The target is non-specific lipid-transfer protein 1 from Vigna radiata var. radiata.

Target sequence: MTCGQVQGNLAQCIGFLQKGGVVPPSCCTGVKNILNSSRTTADRRAVCSCLKAAAGAVRGINPNNAEALPGKCGVNIPYKISTSTNCNSIN

Starting minibinder sequence: SSAEDRLVERAFDRIERAFRRRGERRALQNLRQARNFFRAAPYFPFLYRDLRQVLLEARRKFPEFRPTFDRLLRRVDAQ

All structures and binding effects described here are computed predictions, not measurements.

## Design 1: A40V

Ala40, in binder helix 2, only grazes target Gln7, Gly8 and Ala11. A40V is predicted to make the binder bind the target far worse. The variant cannot be placed reliably on the target, which suggests that the space around the alanine methyl group is too tight for a branched side chain.

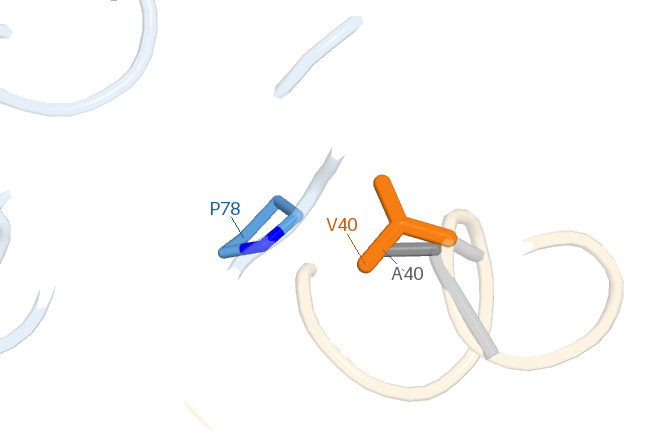
A40V with the old binder overlaid on the new pose, showing the old side chain in gray, the new one in orange and target Pro78 in blue. Throughout, dashed lines are the polar contacts of just the one model drawn; a bond that most other predictions lack is treated as absent in the text.

## Design 2: F37Y

Binder Phe37, in helix 2, lies against target Gly4 and Gln5. Relative to the parent sequence, F37Y reduces predicted binding. No dependable binding mode emerges, so any difficulty in accommodating the added hydroxyl remains conjecture.

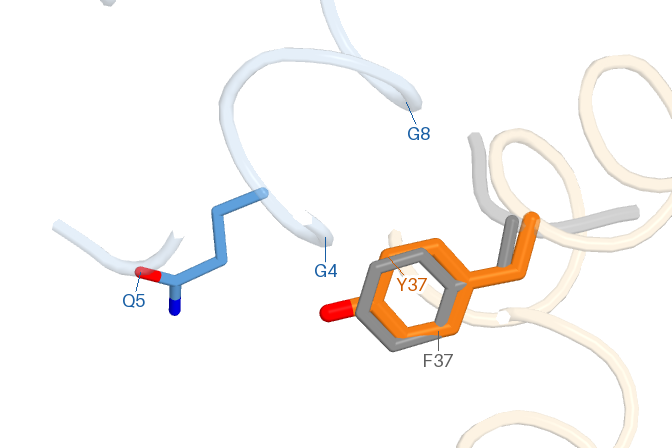
F37Y with target Gly4, Gln5 and Gly8.

## Design 3: F37G

This substitution removes the binder ring that covers target Gly4 and Gln5. The F37G variant shows far poorer predicted binding, and its placement is uncertain. Glycine probably leaves this stretch of target helix uncovered and may also loosen binder helix 2.

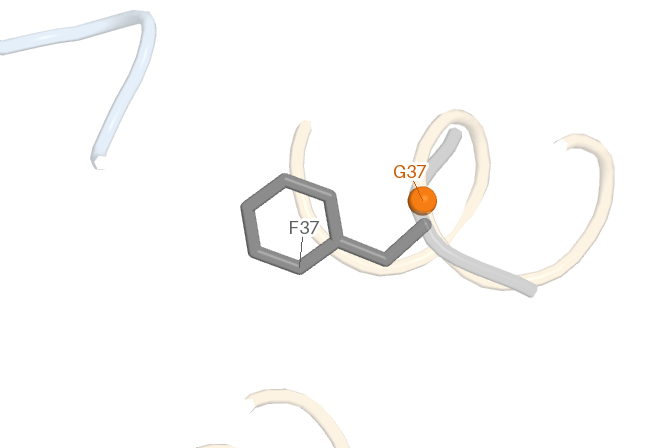
F37G with the old binder overlaid on the new pose and no target residue near enough to draw.

## Design 4: L47Q

Leu47, in binder helix 3, rests on target Gly4. L47Q is expected to make the binder bind worse. The complex is poorly defined, but a polar amide is plausibly a weaker partner than leucine for the flat surface at a glycine.

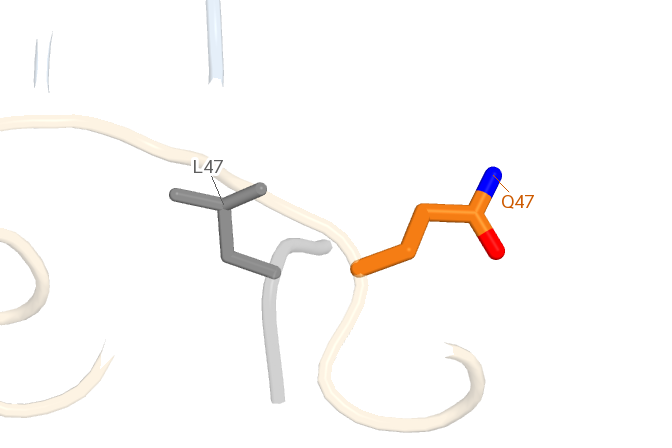
L47Q with the old binder overlaid on the new pose and no target residue in drawing range.

## Design 5: F44W

Phe44, in a binder loop, contacts target Gln7, Ala54, Ala57 and Val58. The computed effect of F44W is to reduce binding. The variant has no reliable docked arrangement, perhaps because the larger indole does not fit the mostly nonpolar site that holds the phenyl ring.

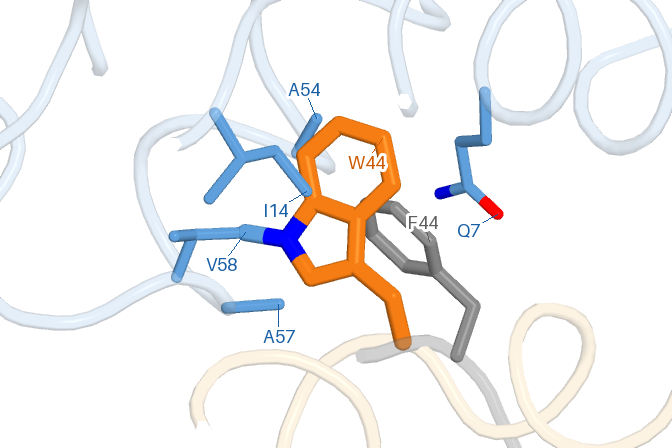
F44W with target Gln7, Ile14, Ala54, Ala57 and Val58.

## Design 6: F37L+Y43R

In binder helix 2, Phe37 meets target Gly4 and Gln5, while Tyr43 meets target Ile14 and Val58. The F37L+Y43R variant shows far poorer modelled binding, with no trustworthy pose. Both aromatic rings are lost and a charge is introduced opposite a hydrophobic patch, but the contributions of the two substitutions cannot be separated.

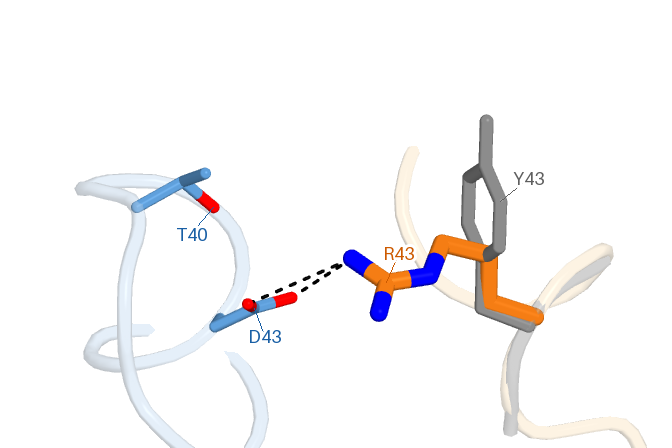
Y43R with the old binder overlaid on the new pose, showing target Thr40 and Asp43.

## Design 7: A40Q

A longer, polar side chain replaces binder Ala40, which lightly brushes target Gln7, Gly8 and Ala11. A40Q is predicted to make binding much worse, and the binding geometry is unresolved. Valine and glutamine differ in chemistry but are both larger than alanine, so crowding is the likely common cause.

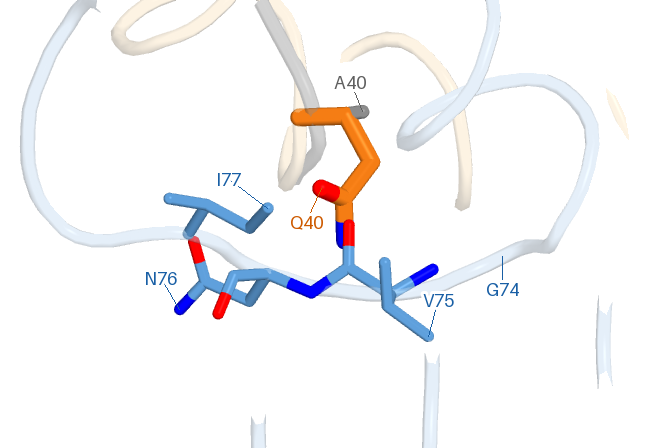
A40Q with the old binder overlaid on the new pose, showing target Gly74, Val75, Asn76 and Ile77.

## Design 8: V54N

Val54, in binder helix 3, has no persistent contact with the target. V54N slightly improves predicted binding, and the variant becomes the parent sequence. Asn54 makes no lasting contact either, so the interface does not explain the small gain.

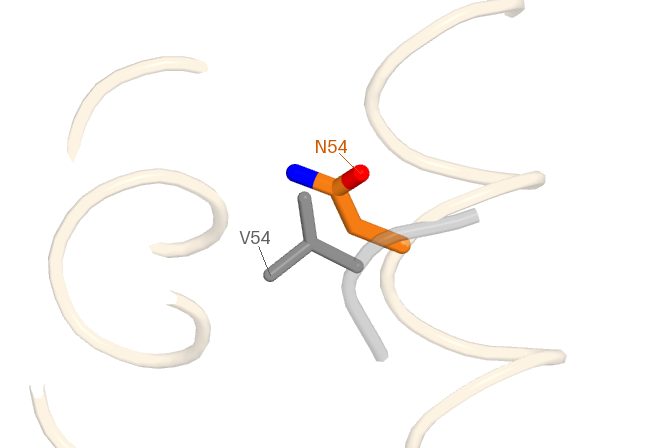
V54N, with no target residue near enough to draw.

## Design 9: F37Y

In the parent sequence carrying Asn54, binder Phe37 rests on target Gly4. The F37Y variant shows essentially unchanged predicted binding and is not retained. Tyr37 keeps the same contact, and its hydroxyl appears to add little. The contrast with design 2 suggests that the effect of this substitution depends on the rest of the sequence.

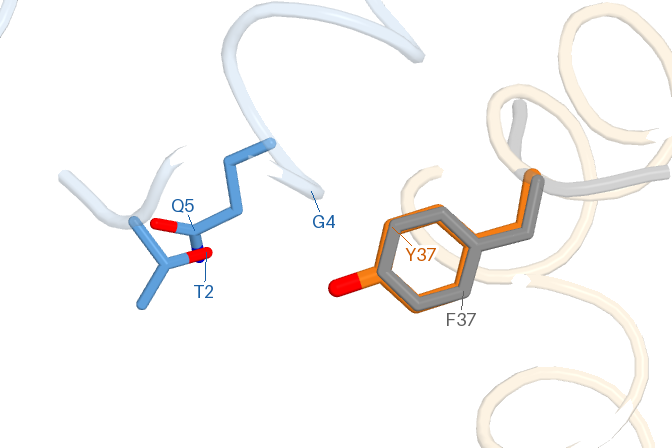
F37Y with target Thr2, Gly4 and Gln5.

## Design 10: L7R+F37Y

Binder Leu7, in helix 1, does not consistently touch the target, whereas Phe37 covers target Gly4. L7R+F37Y is predicted to make little difference to binding, and the parent sequence is kept. Binder Arg7 finds no regular partner on the target, and Tyr37 stays on target Gly4 while binder Leu47 loses its contact there. Comparison with design 9 suggests that L7R is close to neutral.

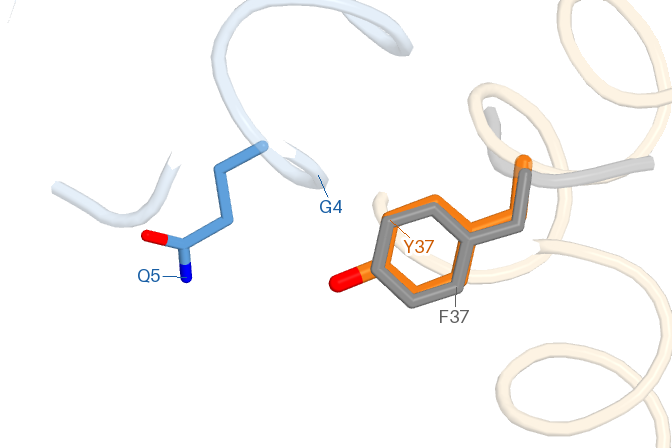
F37Y in the double variant, with target Gly4 and Gln5.

## Design 11: Y43F

Binder Tyr43 lies against target Ile14 and Val58, and this substitution deletes only its hydroxyl. Relative to the parent sequence, Y43F greatly reduces computed binding, and the binder's position becomes uncertain. The hydroxyl therefore seems important, although the parent's contacts include no hydrogen bond from it to the target that would explain why.

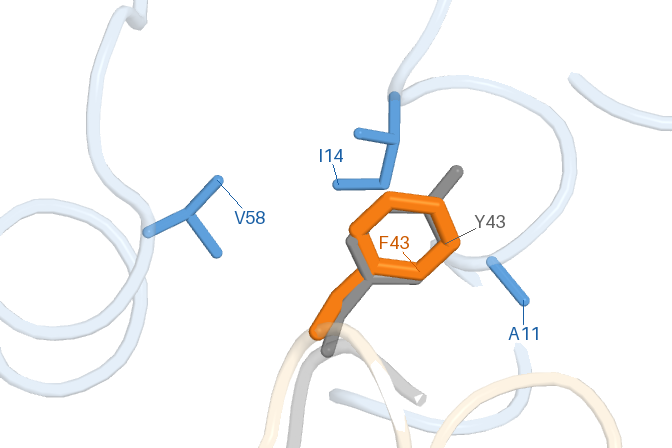
Y43F with target Ala11, Ile14 and Val58.

## Design 12: N36L

Asn36, in binder helix 2, sits against target Gly8. The N36L variant shows much poorer predicted binding and gives no well-defined complex. A branched hydrocarbon may be unsuitable here because target Gly8 is flanked by polar residues, including Asn9 and Gln12.

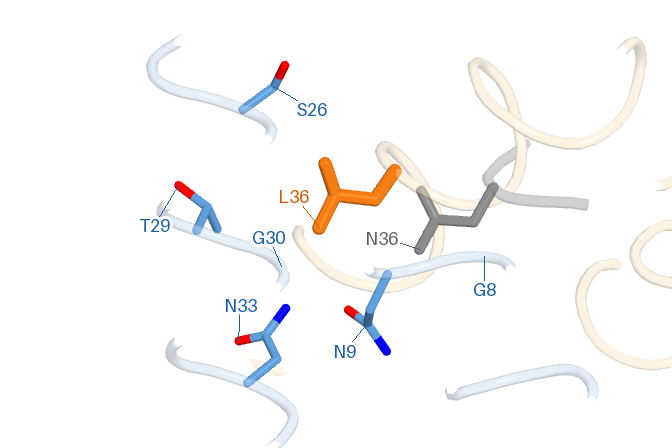
N36L with target Gly8, Asn9, Ser26, Thr29, Gly30 and Asn33.

## Design 13: F37Y+N54K

Binder Phe37 contacts target Gly4, and binder Asn54 has no stable target partner. F37Y+N54K is predicted to make the binder bind better, and both substitutions enter the parent sequence. Tyr37 now spans target Gly4 and Gln5, binder Leu47 loses its contact with that glycine, and Lys54 does not steadily engage the target. Because F37Y alone is neutral in the same background, the gain probably requires Lys54, either by itself or together with the tyrosine.

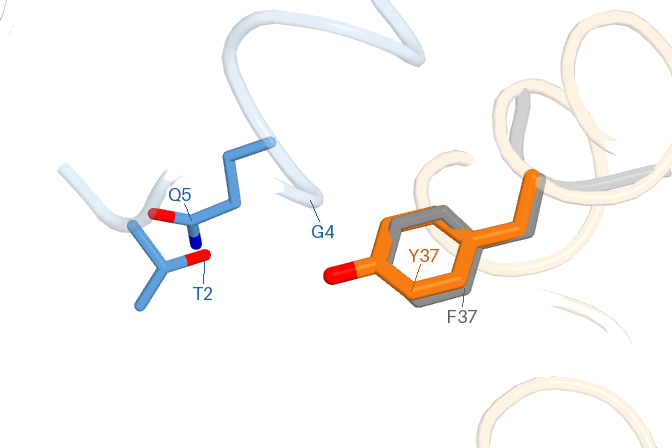
F37Y in the double variant, with target Thr2, Gly4 and Gln5.

## Design 14: V8A+F62H

Neither Val8, in binder helix 1, nor Phe62, in a binder loop, makes sustained contact with the target. The modelled effect of V8A+F62H is a large reduction in binding, with no credible placement of the binder. Both substitutions reduce hydrophobicity and might weaken the fold that presents the binding surface, but neither is tested alone.

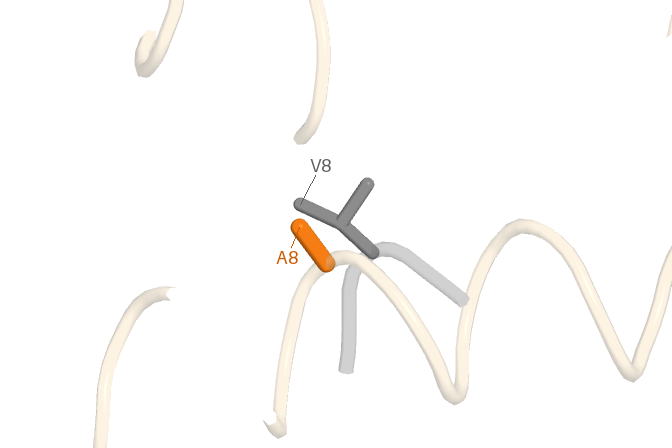
V8A, with no target residue in drawing range.

## Design 15: F46R

Phe46, in binder helix 3, has no consistent target contact. The F46R variant shows far better predicted binding and becomes the parent sequence. Arg46 also lacks a steady target partner, but contacts seen in the starting design return: binder Arg39 meets target Gln12, and binder Tyr43 meets target Val58. The benefit is therefore likely to be indirect. Exchanging a possibly exposed ring for a charged side chain may help to settle the neighboring interface residues.

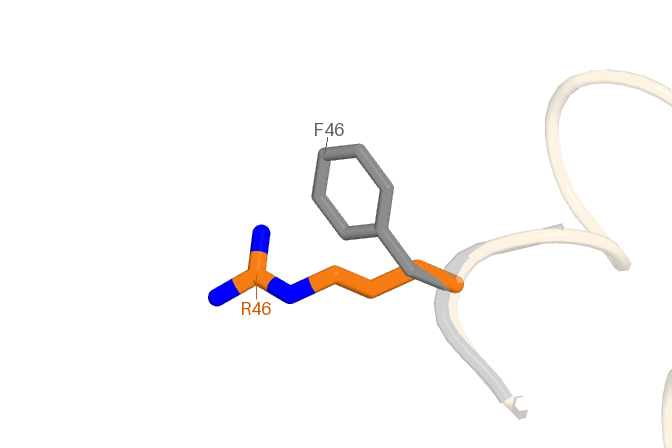
F46R, with no target residue near enough to draw.

## Design 16: N36Q

This substitution adds a methylene group to binder Asn36, which rests on target Gly8. N36Q is expected to make binding slightly worse and is not retained. Gln36 keeps that contact and also touches and hydrogen-bonds to target Asn9. Elsewhere, binder Phe44 gains target Ile14, while binder Tyr43 loses target Val58. The longer amide may shift the interface enough to offset its new hydrogen bond, although it seems much better tolerated than leucine.

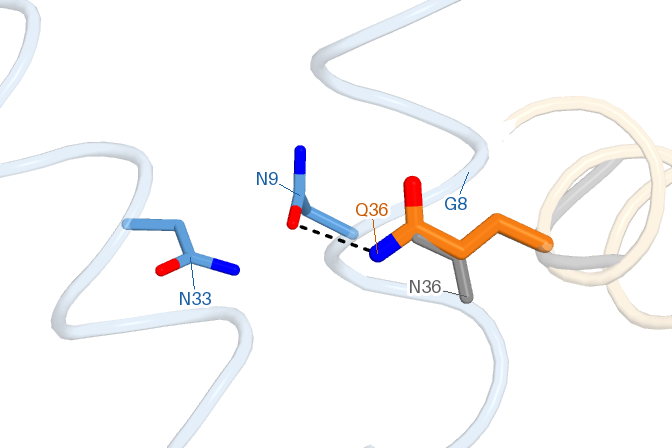
N36Q with target Gly8, Asn9 and Asn33.

## Design 17: Y37D+F44N

In the current parent sequence, binder Tyr37 covers target Gly4 and Gln5 and hydrogen-bonds to the Gln5 backbone. Binder Phe44 contacts target Gln7, Ala54, Ala57 and Val58. Y37D+F44N sharply reduces predicted binding, and no reliable complex is obtained. Short polar side chains probably cannot replace the broad packing surfaces of the rings, although the share of each substitution is unknown.

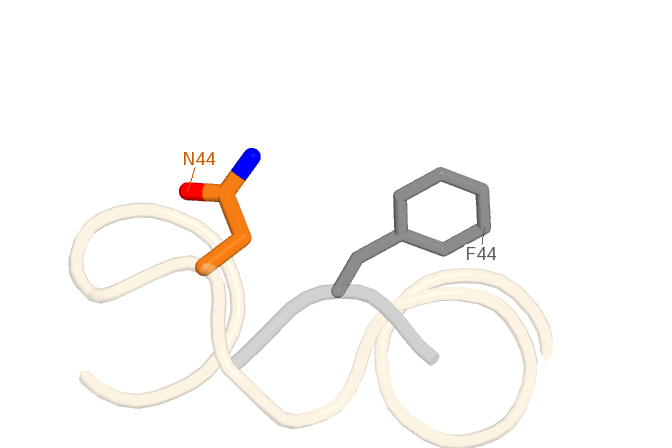
F44N with the old binder overlaid on the new pose and no target residue in drawing range.

## Design 18: K54D

This substitution reverses the charge of binder Lys54, which has no lasting target contact. The K54D variant shows about the same predicted binding, and the parent sequence is kept. Asp54 likewise stays off the interface. Binder Gln33 gains a hydrogen bond to target Gln5, binder Tyr37 loses its bond to that residue's backbone, and binder Tyr43 loses target Val58. These changes may balance, and a positive charge at binder position 54 appears unnecessary in this background.

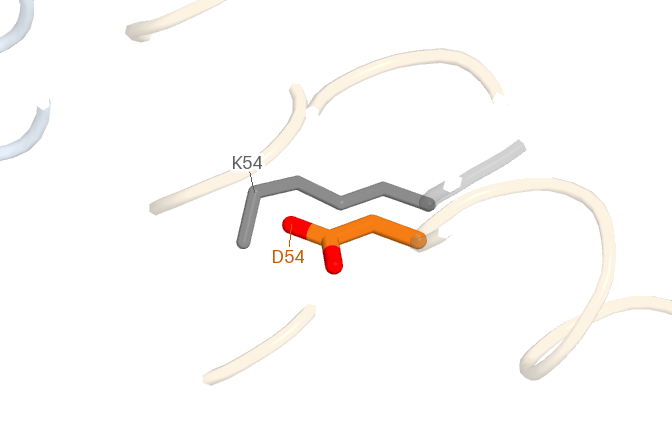
K54D, with no target residue near enough to draw.

## Final design and target preferences

The best design overall is design 15, which carries F37Y+F46R+V54K relative to the starting sequence. It is predicted to bind far better than the start, and its interface is modelled with moderate confidence.

Final sequence: SSAEDRLVERAFDRIERAFRRRGERRALQNLRQARNYFRAAPYFPRLYRDLRQKLLEARRKFPEFRPTFDRLLRRVDAQ

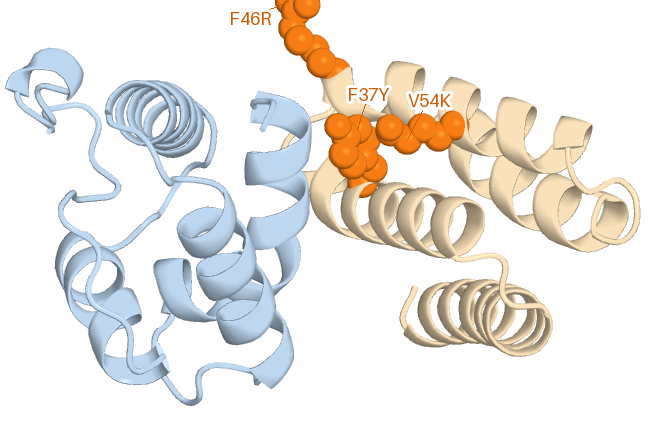
The whole final complex, with the target in pale blue, the binder in pale orange and the side chains that differ from the start as orange spheres.

The predictions favor a binder that lays aromatic rings on the target surface formed by Gly4 to Ile14 together with Ala54, Ala57 and Val58. Binder position 44 favors phenylalanine over tryptophan against target Gln7, Ala54, Ala57 and Val58. Position 43 favors tyrosine, including its hydroxyl, against target Ile14 and Val58. Position 37 favors a ring over target Gly4 and Gln5, with the choice between phenylalanine and tyrosine depending on the background.

Around these rings, the preferred binder residues are a small alanine at 40, a short amide at 36 against target Gly8, and a nonpolar leucine at 47 near target Gly4. Binder Arg39 contacts target Gln12, but no alternative is tested. Outside the direct contacts, arginine is strongly favored over phenylalanine at binder position 46, and position 54 accepts either charge.

The predictions argue against enlarging binder Ala40, placing leucine at 36, or exchanging the interface rings for small or charged side chains. They also caution against removing binder Val8 and Phe62 together, since hydrophobic residues that make no steady contact with the target may still support the fold.